Minibinder design against a peptidyl-prolyl cis-trans isomerase

Target sequence: MANVYFEISVDNLPAGRISFKLWDDVVPITARNFRELATGQNGFGYQGSVIHRAIPGFMVQGGDFVTGTGVGGKSIYGAKFKDENLSQKHDRPYLLSMANTGRDTNSSQFLITTAAAEWLDGKHVLFGEVVEGEALIRRIESYGNKAGVISRRVVVTRSGAL

Starting binder: MTKEELKQALILAMLQSEEYKAEEIFNMTDEELDKILEEFDKFAKEKGKDAEKYFKEGPYPGEQFREFKKWKKEQ

Predicted structure:
Amino acid sequence: MANVYFEISVDNLPAGRISFKLWDDVVPITARNFRELATGQNGFGYQGSVIHRAIPGFMVQGGDFVTGTGVGGKSIYGAKFKDENLSQKHDRPYLLSMANTGRDTNSSQFLITTAAAEWLDGKHVLFGEVVEGEALIRRIESYGNKAGVISRRVVVTRSGAL
Amino acid sequence: MTKEELKQALILAMLQSEEYKAEEIFNMTDEELDKILEEFDKFAKEKGKDAEKYFKEGPYPGEQFREFKKWKKEQ
């Protein structure tokens, strides 16, 4: 299946591309949601959305294209969808995982690890990995703090499938 | 888990619980966070775990913190 890309701006200046390989064979439902939100083929998705949270040494988080703050989002299936597969381990940086607010609350928000985060195992659906843009992710990470407040405006200016 | 990883897990739980805004957590001192972590560890020990084990084996992060707050009100 096609990889997903995000074109990123930082404070309205082009900053580069992040690309993801999705694990369609392990998590087809979750991967489809992310891919179709990236292409925008259902009339909504990640283009124009922000990275709203970054915690150095842990992860960066985005995908709330509804509110931009982390309290919103929606999936291609409805407001929320079930945890598809919780067997994968958050054992390294640059993994792509669903953010959530509890069991079966996946919508559109995602996180990208910047370190192993094994306390997320069994609770967050891992569904892919970064294949391009690790340095850009480290740059975005550096704009965060211990509470996840991000000091720069980081925007997914374009997104799609490759 | 290191002490920094325990704090990161605690902060995620606090944020996911929706009982704190990020700004409120940012304004907490390290000492305030350490105290919350110590109380969380006591809560976890009453369930037969320590903080690390509860973060890894317990419910989803938001629920972890909401259960802790419920326990704390009952103290």
């Amino acid at each position: 299946m096609a990889n997903v890309y995000f074109e990123i701006s930082v404070d309205n200046l082009p900053a580069g591309r992040i690309s993801f390989k999705l694990w369609d064979d392990v998590v087809p439902i979750t991967a489809r949601n992310f891919r179709e939100l990236a292409t925008g083929q259902n009339g909504f998705g990640y283009q124009g959305s922000v990275i709203h949270r970054a915690i150095p040494g842990f992860m960066v988080q985005g995908g709330d294209f509804v509110t931009g703050t982390g309290v919103g989002g929606k999936s291609i299936y409805g407001a929320k969808f079930k945890d598809e597969n919780l067997s994968q381990k958050h054992d390294r940086p640059y993994l792509l995982s669903m953010a959530n607010t509890g069991r079966d609350t996946n919508s559109s928000q995602f996180l990208i690890t910047t370190a192993a985060a094994e306390w997320l195992d069994g609770k967050h659906v891992l569904f892919g990995e970064v294949v391009e843009g690790e340095a850009l992710i480290r740059r975005i990470e550096s704009y965060g703090n211990k509470a996840g407040v991000i000091s720069r405006r980081v925007v997914v200016t374009r997104s799609g499938a490759l | 888990m290191t002490k920094e990883e325990l704090k990161q897990a605690l902060i995620l739980a606090m944020l996911q619980s929706e009982e704190y805004k990020a700004e409120e957590i940012f304004n907490m001192t390290d000492e305030e966070l350490d105290k919350i972590l110590e109380e969380f560890d006591k809560f976890a020990k009453e369930k037969g775990k320590d903080a690390e084990k509860y973060f890894k084996e317990g419910p989803y992060p938001g629920e972890q913190f909401r259960e802790f707050k419920k326990w704390k009100k009952e103290q």

Every structure and effect described here came from computational prediction, not from measurement.

1. M28E/F55R/Q64D. The backbones of binder M28 and F55 hydrogen-bonded to target K146 and K123, respectively, and binder Q64 grazed K123. In the prediction, the mutations appeared highly detrimental to binding, and the mutant could not be placed reliably. Backbone bonds need no particular side chain, so the new charges may instead have disturbed the fold presenting them.

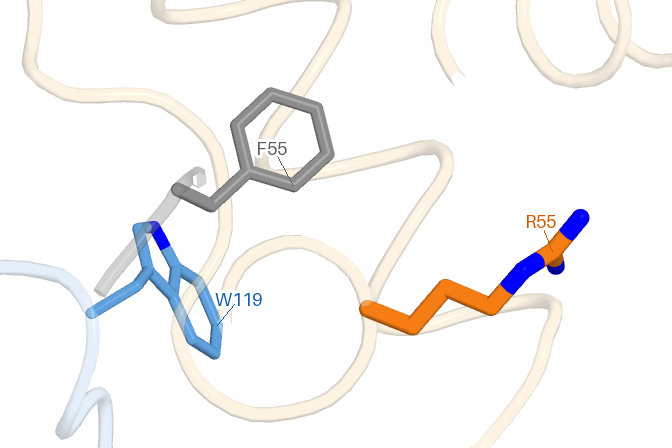
F55R near target W119, with the mutant laid onto the earlier pose; in close-ups the old side chain is gray, the new one orange and the target blue. Only one of the repeated predictions is pictured each time, with dashes for its possible hydrogen bonds; only those that persist from model to model count as bonds in the text.

2. Q8E/E23W. Binder Q8, in helix 1, lay against target F58 and W119, while binder E23 brushed target V149. Judged against the starting design, still the best so far, the pair conferred greatly diminished predicted binding. No dependable pose emerged. A carboxylate beside two aromatic rings may have been costly to shield from water, though E23W could also have been responsible.

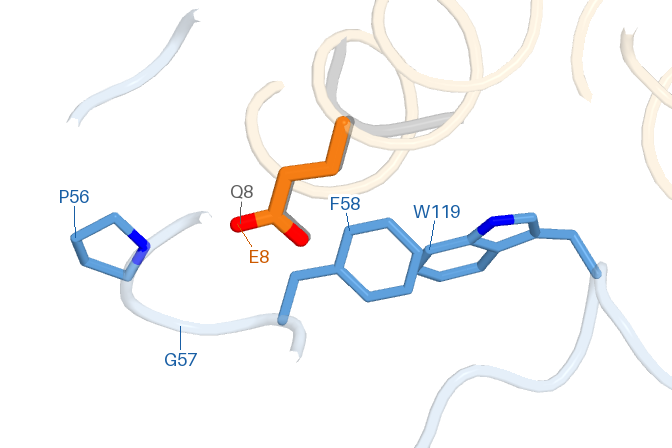
Q8E with target P56, G57, F58 and W119.

3. Q16R/Y60D. Binder Q16 hydrogen-bonded to the backbone of target N100 and touched T101. Binder Y60, in a loop, bonded to target D83 and rested against N100, G102, R103 and K123. The modelled effect on the binder's hold was a marked loosening, leaving its position uncertain. Arginine may have been repelled by target R53, and the tyrosine's contacts were put at risk too.

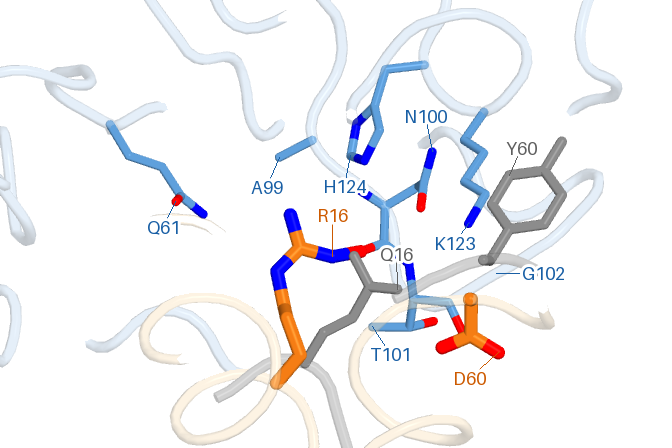
Y60D and Q16R with target residues including N100, T101, G102 and K123.

4. A9R/G58A. Binder A9 sat against target W119, and the backbone of binder G58 bonded to target K123. Should the binder carry both mutations, its affinity was predicted to fall steeply. The mutant found no trustworthy pose. Arginine may have crowded the tryptophan, or the loop may have needed glycine's backbone freedom.

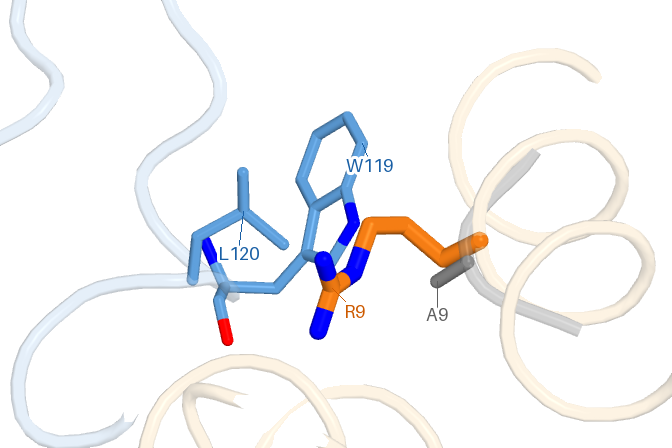
A9R near target W119 and L120, with the mutant laid onto the earlier pose.

5. L12F/Q16E. Binder L12 contacted target F58, and binder Q16 bonded to the target's N100 backbone. The pair appeared highly beneficial to predicted binding and was carried forward. Binder F12 reached both F58 and L120 of the target, while binder E16 formed a salt bridge with target R53. Fuller hydrophobic contact and charge pairing plausibly outweighed the loss of other contacts, including the bridge from binder D30 to target K146, though the mutations' shares were not separated.

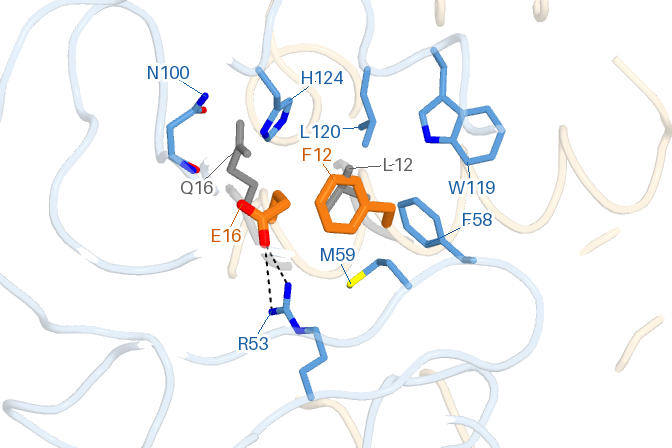
L12F and Q16E with target residues including R53, F58, N100 and L120.

6. I11F/F55M/Y60I. Binder I11 leaned on target K146, binder F55 made its backbone bond to target K123, and Y60 lay along the target's N100 to R103 stretch. Judged against the best design so far, the set conferred much weaker predicted binding, with no credible pose. All three mutations altered side-chain shape, but no contacts were available to single out a cause.

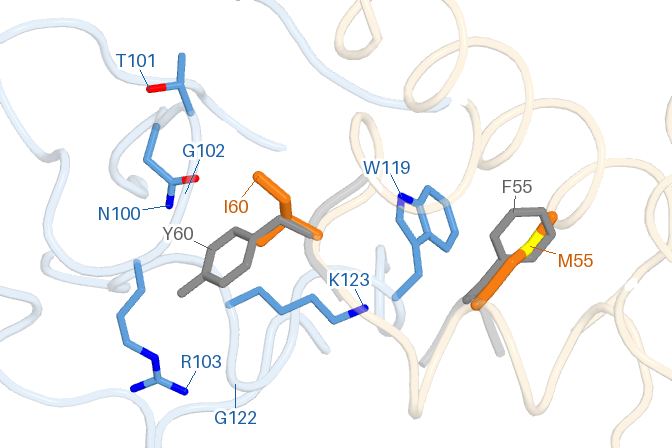
Y60I and F55M with target residues including N100, G102, R103, W119 and K123.

7. E5I/E16W. Binder E5 touched target W119 and sat close to the like charge of target E118, while binder E16 paired with target R53. The computed hold on the target became far looser, and the binder's placement was unresolved. Tryptophan could not keep the salt bridge, and its bulk may have cost more than any relief of repulsion at position 5.

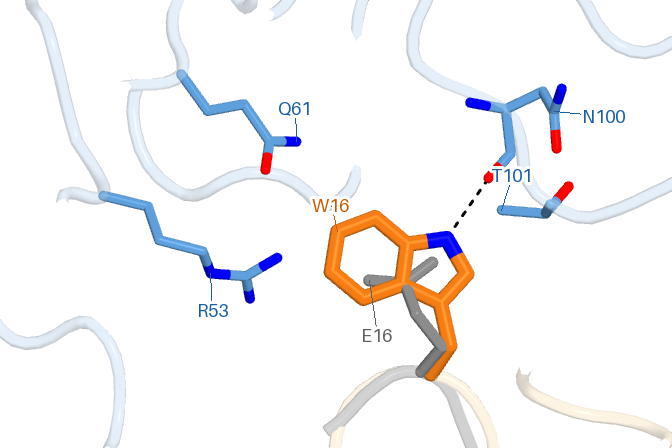
E16W with target R53, Q61, N100 and T101.

8. I11K/E16Q/A22I. Binder I11 contacted target K146, E16 bridged to target R53, and A22 skimmed target A147 and V149. With these mutations, affinity was expected to drop sharply. Binder Q16 hydrogen-bonded to R53 and the N100 backbone, and I22 met V149. Binder K11 still lay against K146, but binder F26 and L33 lost their contacts with it. Giving up the salt bridge and placing lysine beside lysine were both likely costs.

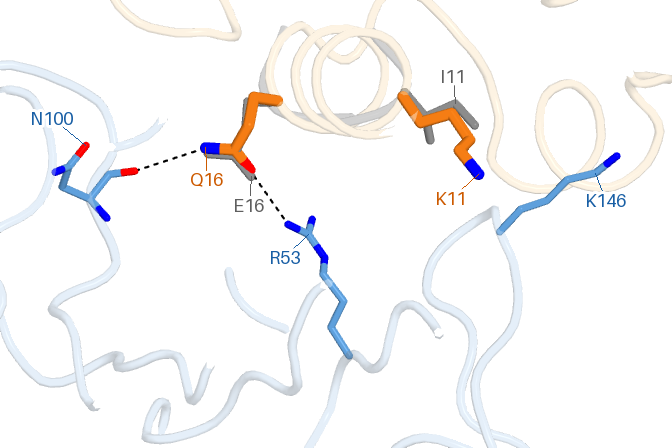
E16Q and I11K with target R53, N100 and K146.

9. E5K/A22R. Binder E5 lay by target W119 and the acidic E118, and binder A22 only grazed target A147 and V149. The mutations appeared beneficial to modelled binding, and the mutant became the best design so far. Binder K5 hydrogen-bonded to the backbone of target A116, and binder R22 settled against V149. Removing an acid from beside E118 probably helped, although the arginine may have contributed.

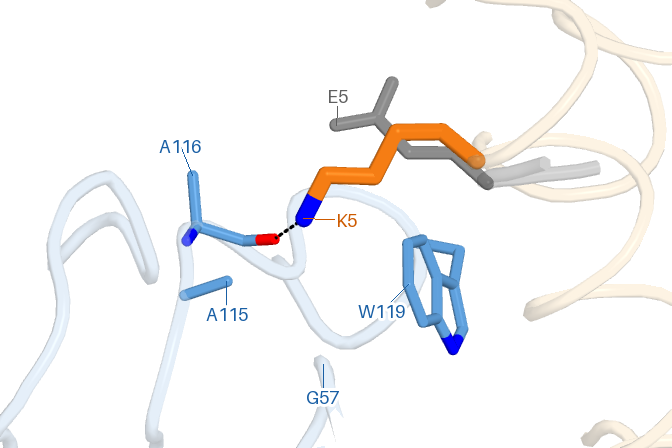
E5K with target G57, A115, A116 and W119.

10. A9G/R22L/G58V. Binder A9 touched target W119, R22 touched target V149, and the binder's G58 backbone bonded to target K123. Relative to the best design so far, the set conferred severely diminished predicted binding and gave no reliable pose. Glycine may have destabilized helix 1, while branched valine may have strained the loop.

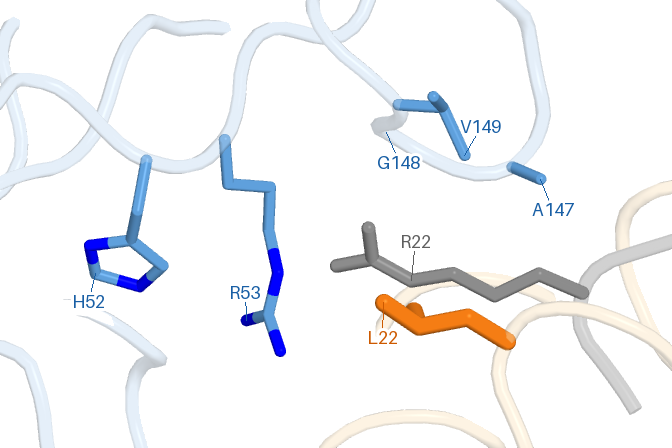
R22L with target H52, R53, A147, G148 and V149.

11. K5E/Y60G. Binder K5 bonded to the target's A116 backbone, and binder Y60 covered target G102, R103 and K123. The predicted effect was a much looser hold. Binder E5 only brushed W119, and G60 kept just a faint touch on K123. Binder E52 also sat near target E118 again. The returning acid, the missing ring or a floppier loop could each have contributed.

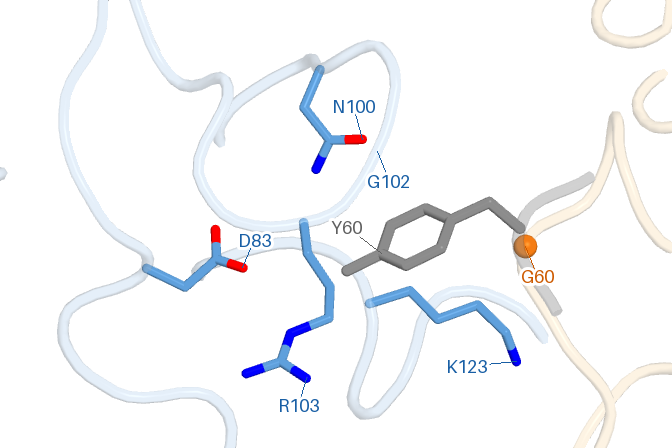
Y60G with target D83, N100, G102, R103 and K123.

12. A9Q/E16P/I25A. Binder A9 met target W119, E16 paired with target R53, and I25, in helix 2, rested on target A147. A binder carrying these mutations was predicted to lose much of its affinity. Q9 still reached W119, but P16 made no lasting contact and A25 only skimmed the surface. Binder Q8 and I11 changed partners, suggesting that proline shifted helix 1 as well as removing the salt bridge.

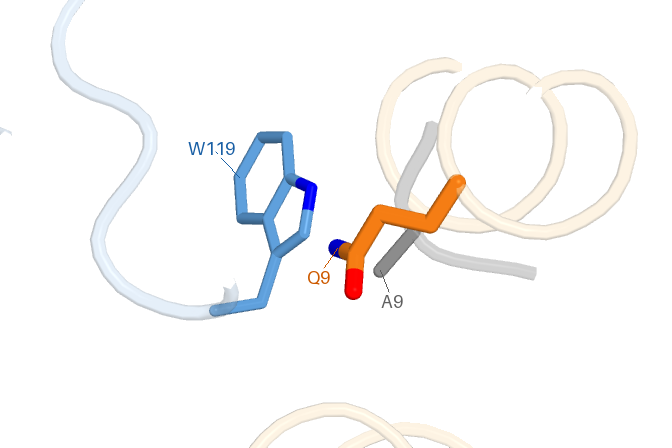
A9Q with target W119.

13. G58F/Y60W. Binder G58 made a backbone bond to target K123, and binder Y60 lay on target G102, R103 and K123. The pair appeared strongly detrimental to computed binding. W60 kept the tyrosine's partners, whereas the binder's new F58 had no persistent contact. That pointed toward the loss of glycine, in keeping with the mutants carrying alanine or valine there.

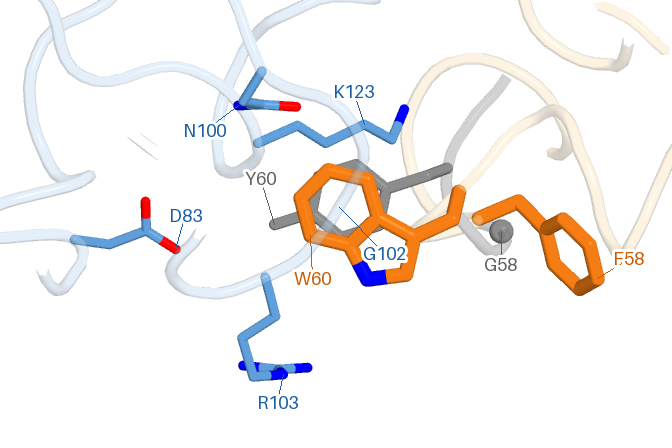
Y60W and G58F with target D83, N100, G102, R103 and K123.

14. K5E/I11V/P59A. Binder K5 bonded to the target's A116 backbone, I11 pressed against target K146, and P59 brushed target K123. Judged against the best design so far, the set conferred far poorer predicted binding. Binder E5 lost the hydrogen bond, V11 scarcely reached K146, and A59 remained marginal. Binder F26 also lost its backbone bond to K146. This second setback with K5E suggested that glutamate suited the site poorly, though the shorter valine may have added to it.

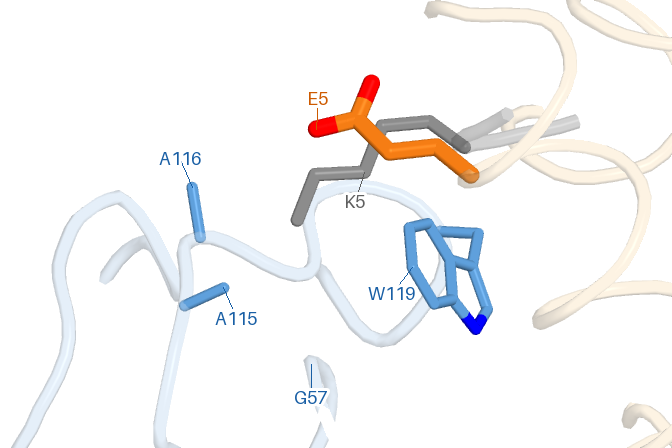
K5E with target G57, A115, A116 and W119.

15. I25W/M28D. Binder I25 rested on target A147, and the binder's M28 backbone bonded to target K146. The modelled hold became looser. Neither new residue kept a stable contact, and binder F26 lost its bond to K146. Helix 2 and the following loop seemed to have disengaged, perhaps partly offset as binder F12 reached target M59 and H124 and K5 paired with target E118.

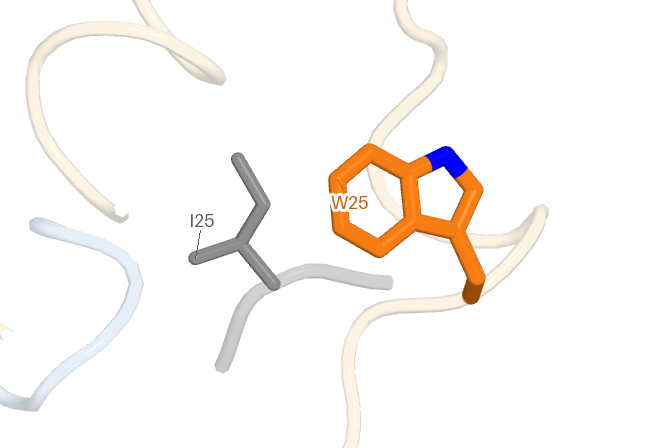
I25W with the old binder laid onto the new pose, where no target residue is close enough to be drawn.

16. Q8I/E57D/Y60D. Binder Q8 bonded to the backbone of target G57 and touched W119, binder E57 grazed target K123, and Y60 covered target G102, R103 and K123. With this set, affinity was predicted to hold about steady, and the mutations were not kept. I8 lay against target G57, F58 and W119, while D57 and D60 made only glancing contacts. Added hydrophobic contact may have balanced the lost ring, or aspartate may have suited the basic R103 and K123. Either way, tyrosine was dispensable in this combination.

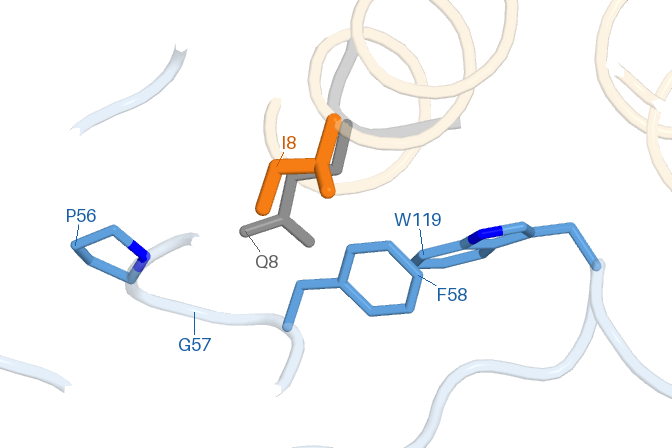
Q8I with target P56, G57, F58 and W119.

17. E16N/Y60N. Binder E16 paired with target R53, and binder Y60 lay on target G102, R103 and K123. The mutations appeared very detrimental to predicted binding. N16 hardly reached R53, while N60 bonded to the target's T101 backbone and touched G102. Since the mutant with aspartate at 60 had held level, the lost salt bridge was the likelier cause.

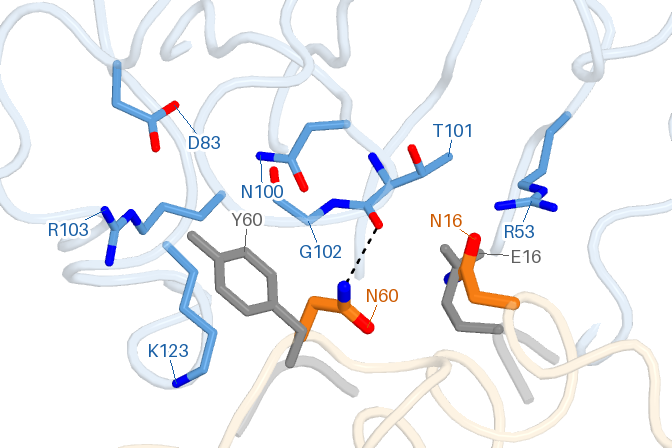
Y60N and E16N with target residues including R53, T101, G102, R103 and K123.

18. R22A/F26E/P61A. Binder R22 touched target V149, F26 lay against target N145 and bonded through its backbone to K146, and P61 grazed target K123. Judged against the best design so far, the set conferred improved predicted binding and was kept. Binder E26 retained the backbone bond, hydrogen-bonded to N145 and reached V149, while A22 and A61 contributed little or no contact. Binder K5 also bridged to target E118, and Y60 regained its bond to target D83. A polar side chain plausibly suited N145 better than phenylalanine, although F26E was never tested alone.

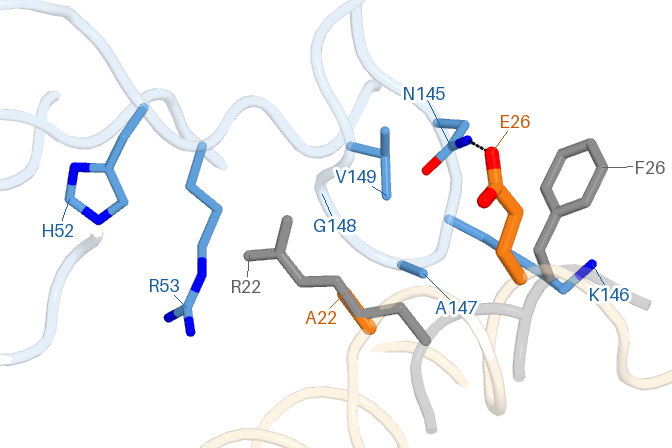
F26E and R22A with target residues including N145, K146, A147 and V149.

Mutant 18 was the best design overall, carrying E5K/L12F/Q16E/F26E/P61A relative to the start. Its predicted binding was far better than the starting design's, and its interface was modelled with confidence.

Final binder: MTKEKLKQALIFAMLESEEYKAEEIENMTDEELDKILEEFDKFAKEKGKDAEKYFKEGPYAGEQFREFKKWKKEQ

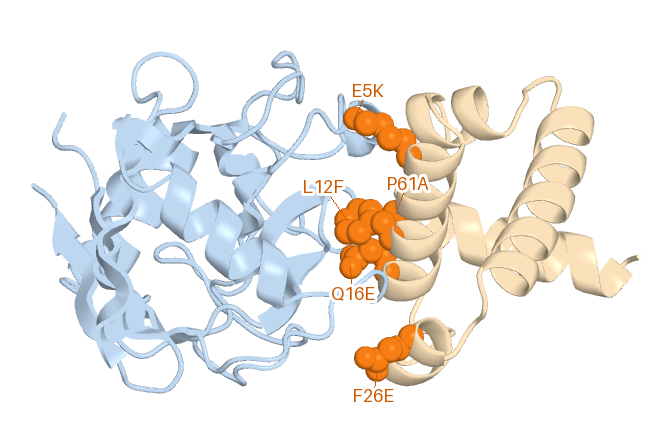
The final complex, with the target pale blue, the binder pale orange and the side chains that differ from the start shown as orange spheres.

The predictions favored a helix 1 that combined hydrophobic contact with complementary charges, although every mutant carried several mutations and these preferences remain inferences. Binder position 12 did well with phenylalanine against target F58 and L120, and position 9 with a small alanine against W119. Position 8 accepted glutamine or, in one combination, isoleucine. On either side, lysine at 5 suited target A116 and E118, and glutamate at 16 suited R53. Every mutant that replaced that glutamate fared far worse.

Along target N145 to V149, the predictions favored isoleucine at binder positions 11 and 25, glutamate at 26, and intact backbone bonds from 26 and 28 to K146. At target K123, they favored backbone bonds from binder F55, K56, G58 and P59, with glycine retained at 58. Tyrosine at 60 engaged target D83 and the N100 to R103 stretch, though one mutant did about as well with aspartate.

The modelled results argued against glutamate at binder position 5 or 8, an acid at 28, lysine beside target K146, proline within helix 1, and any side chain at binder position 58.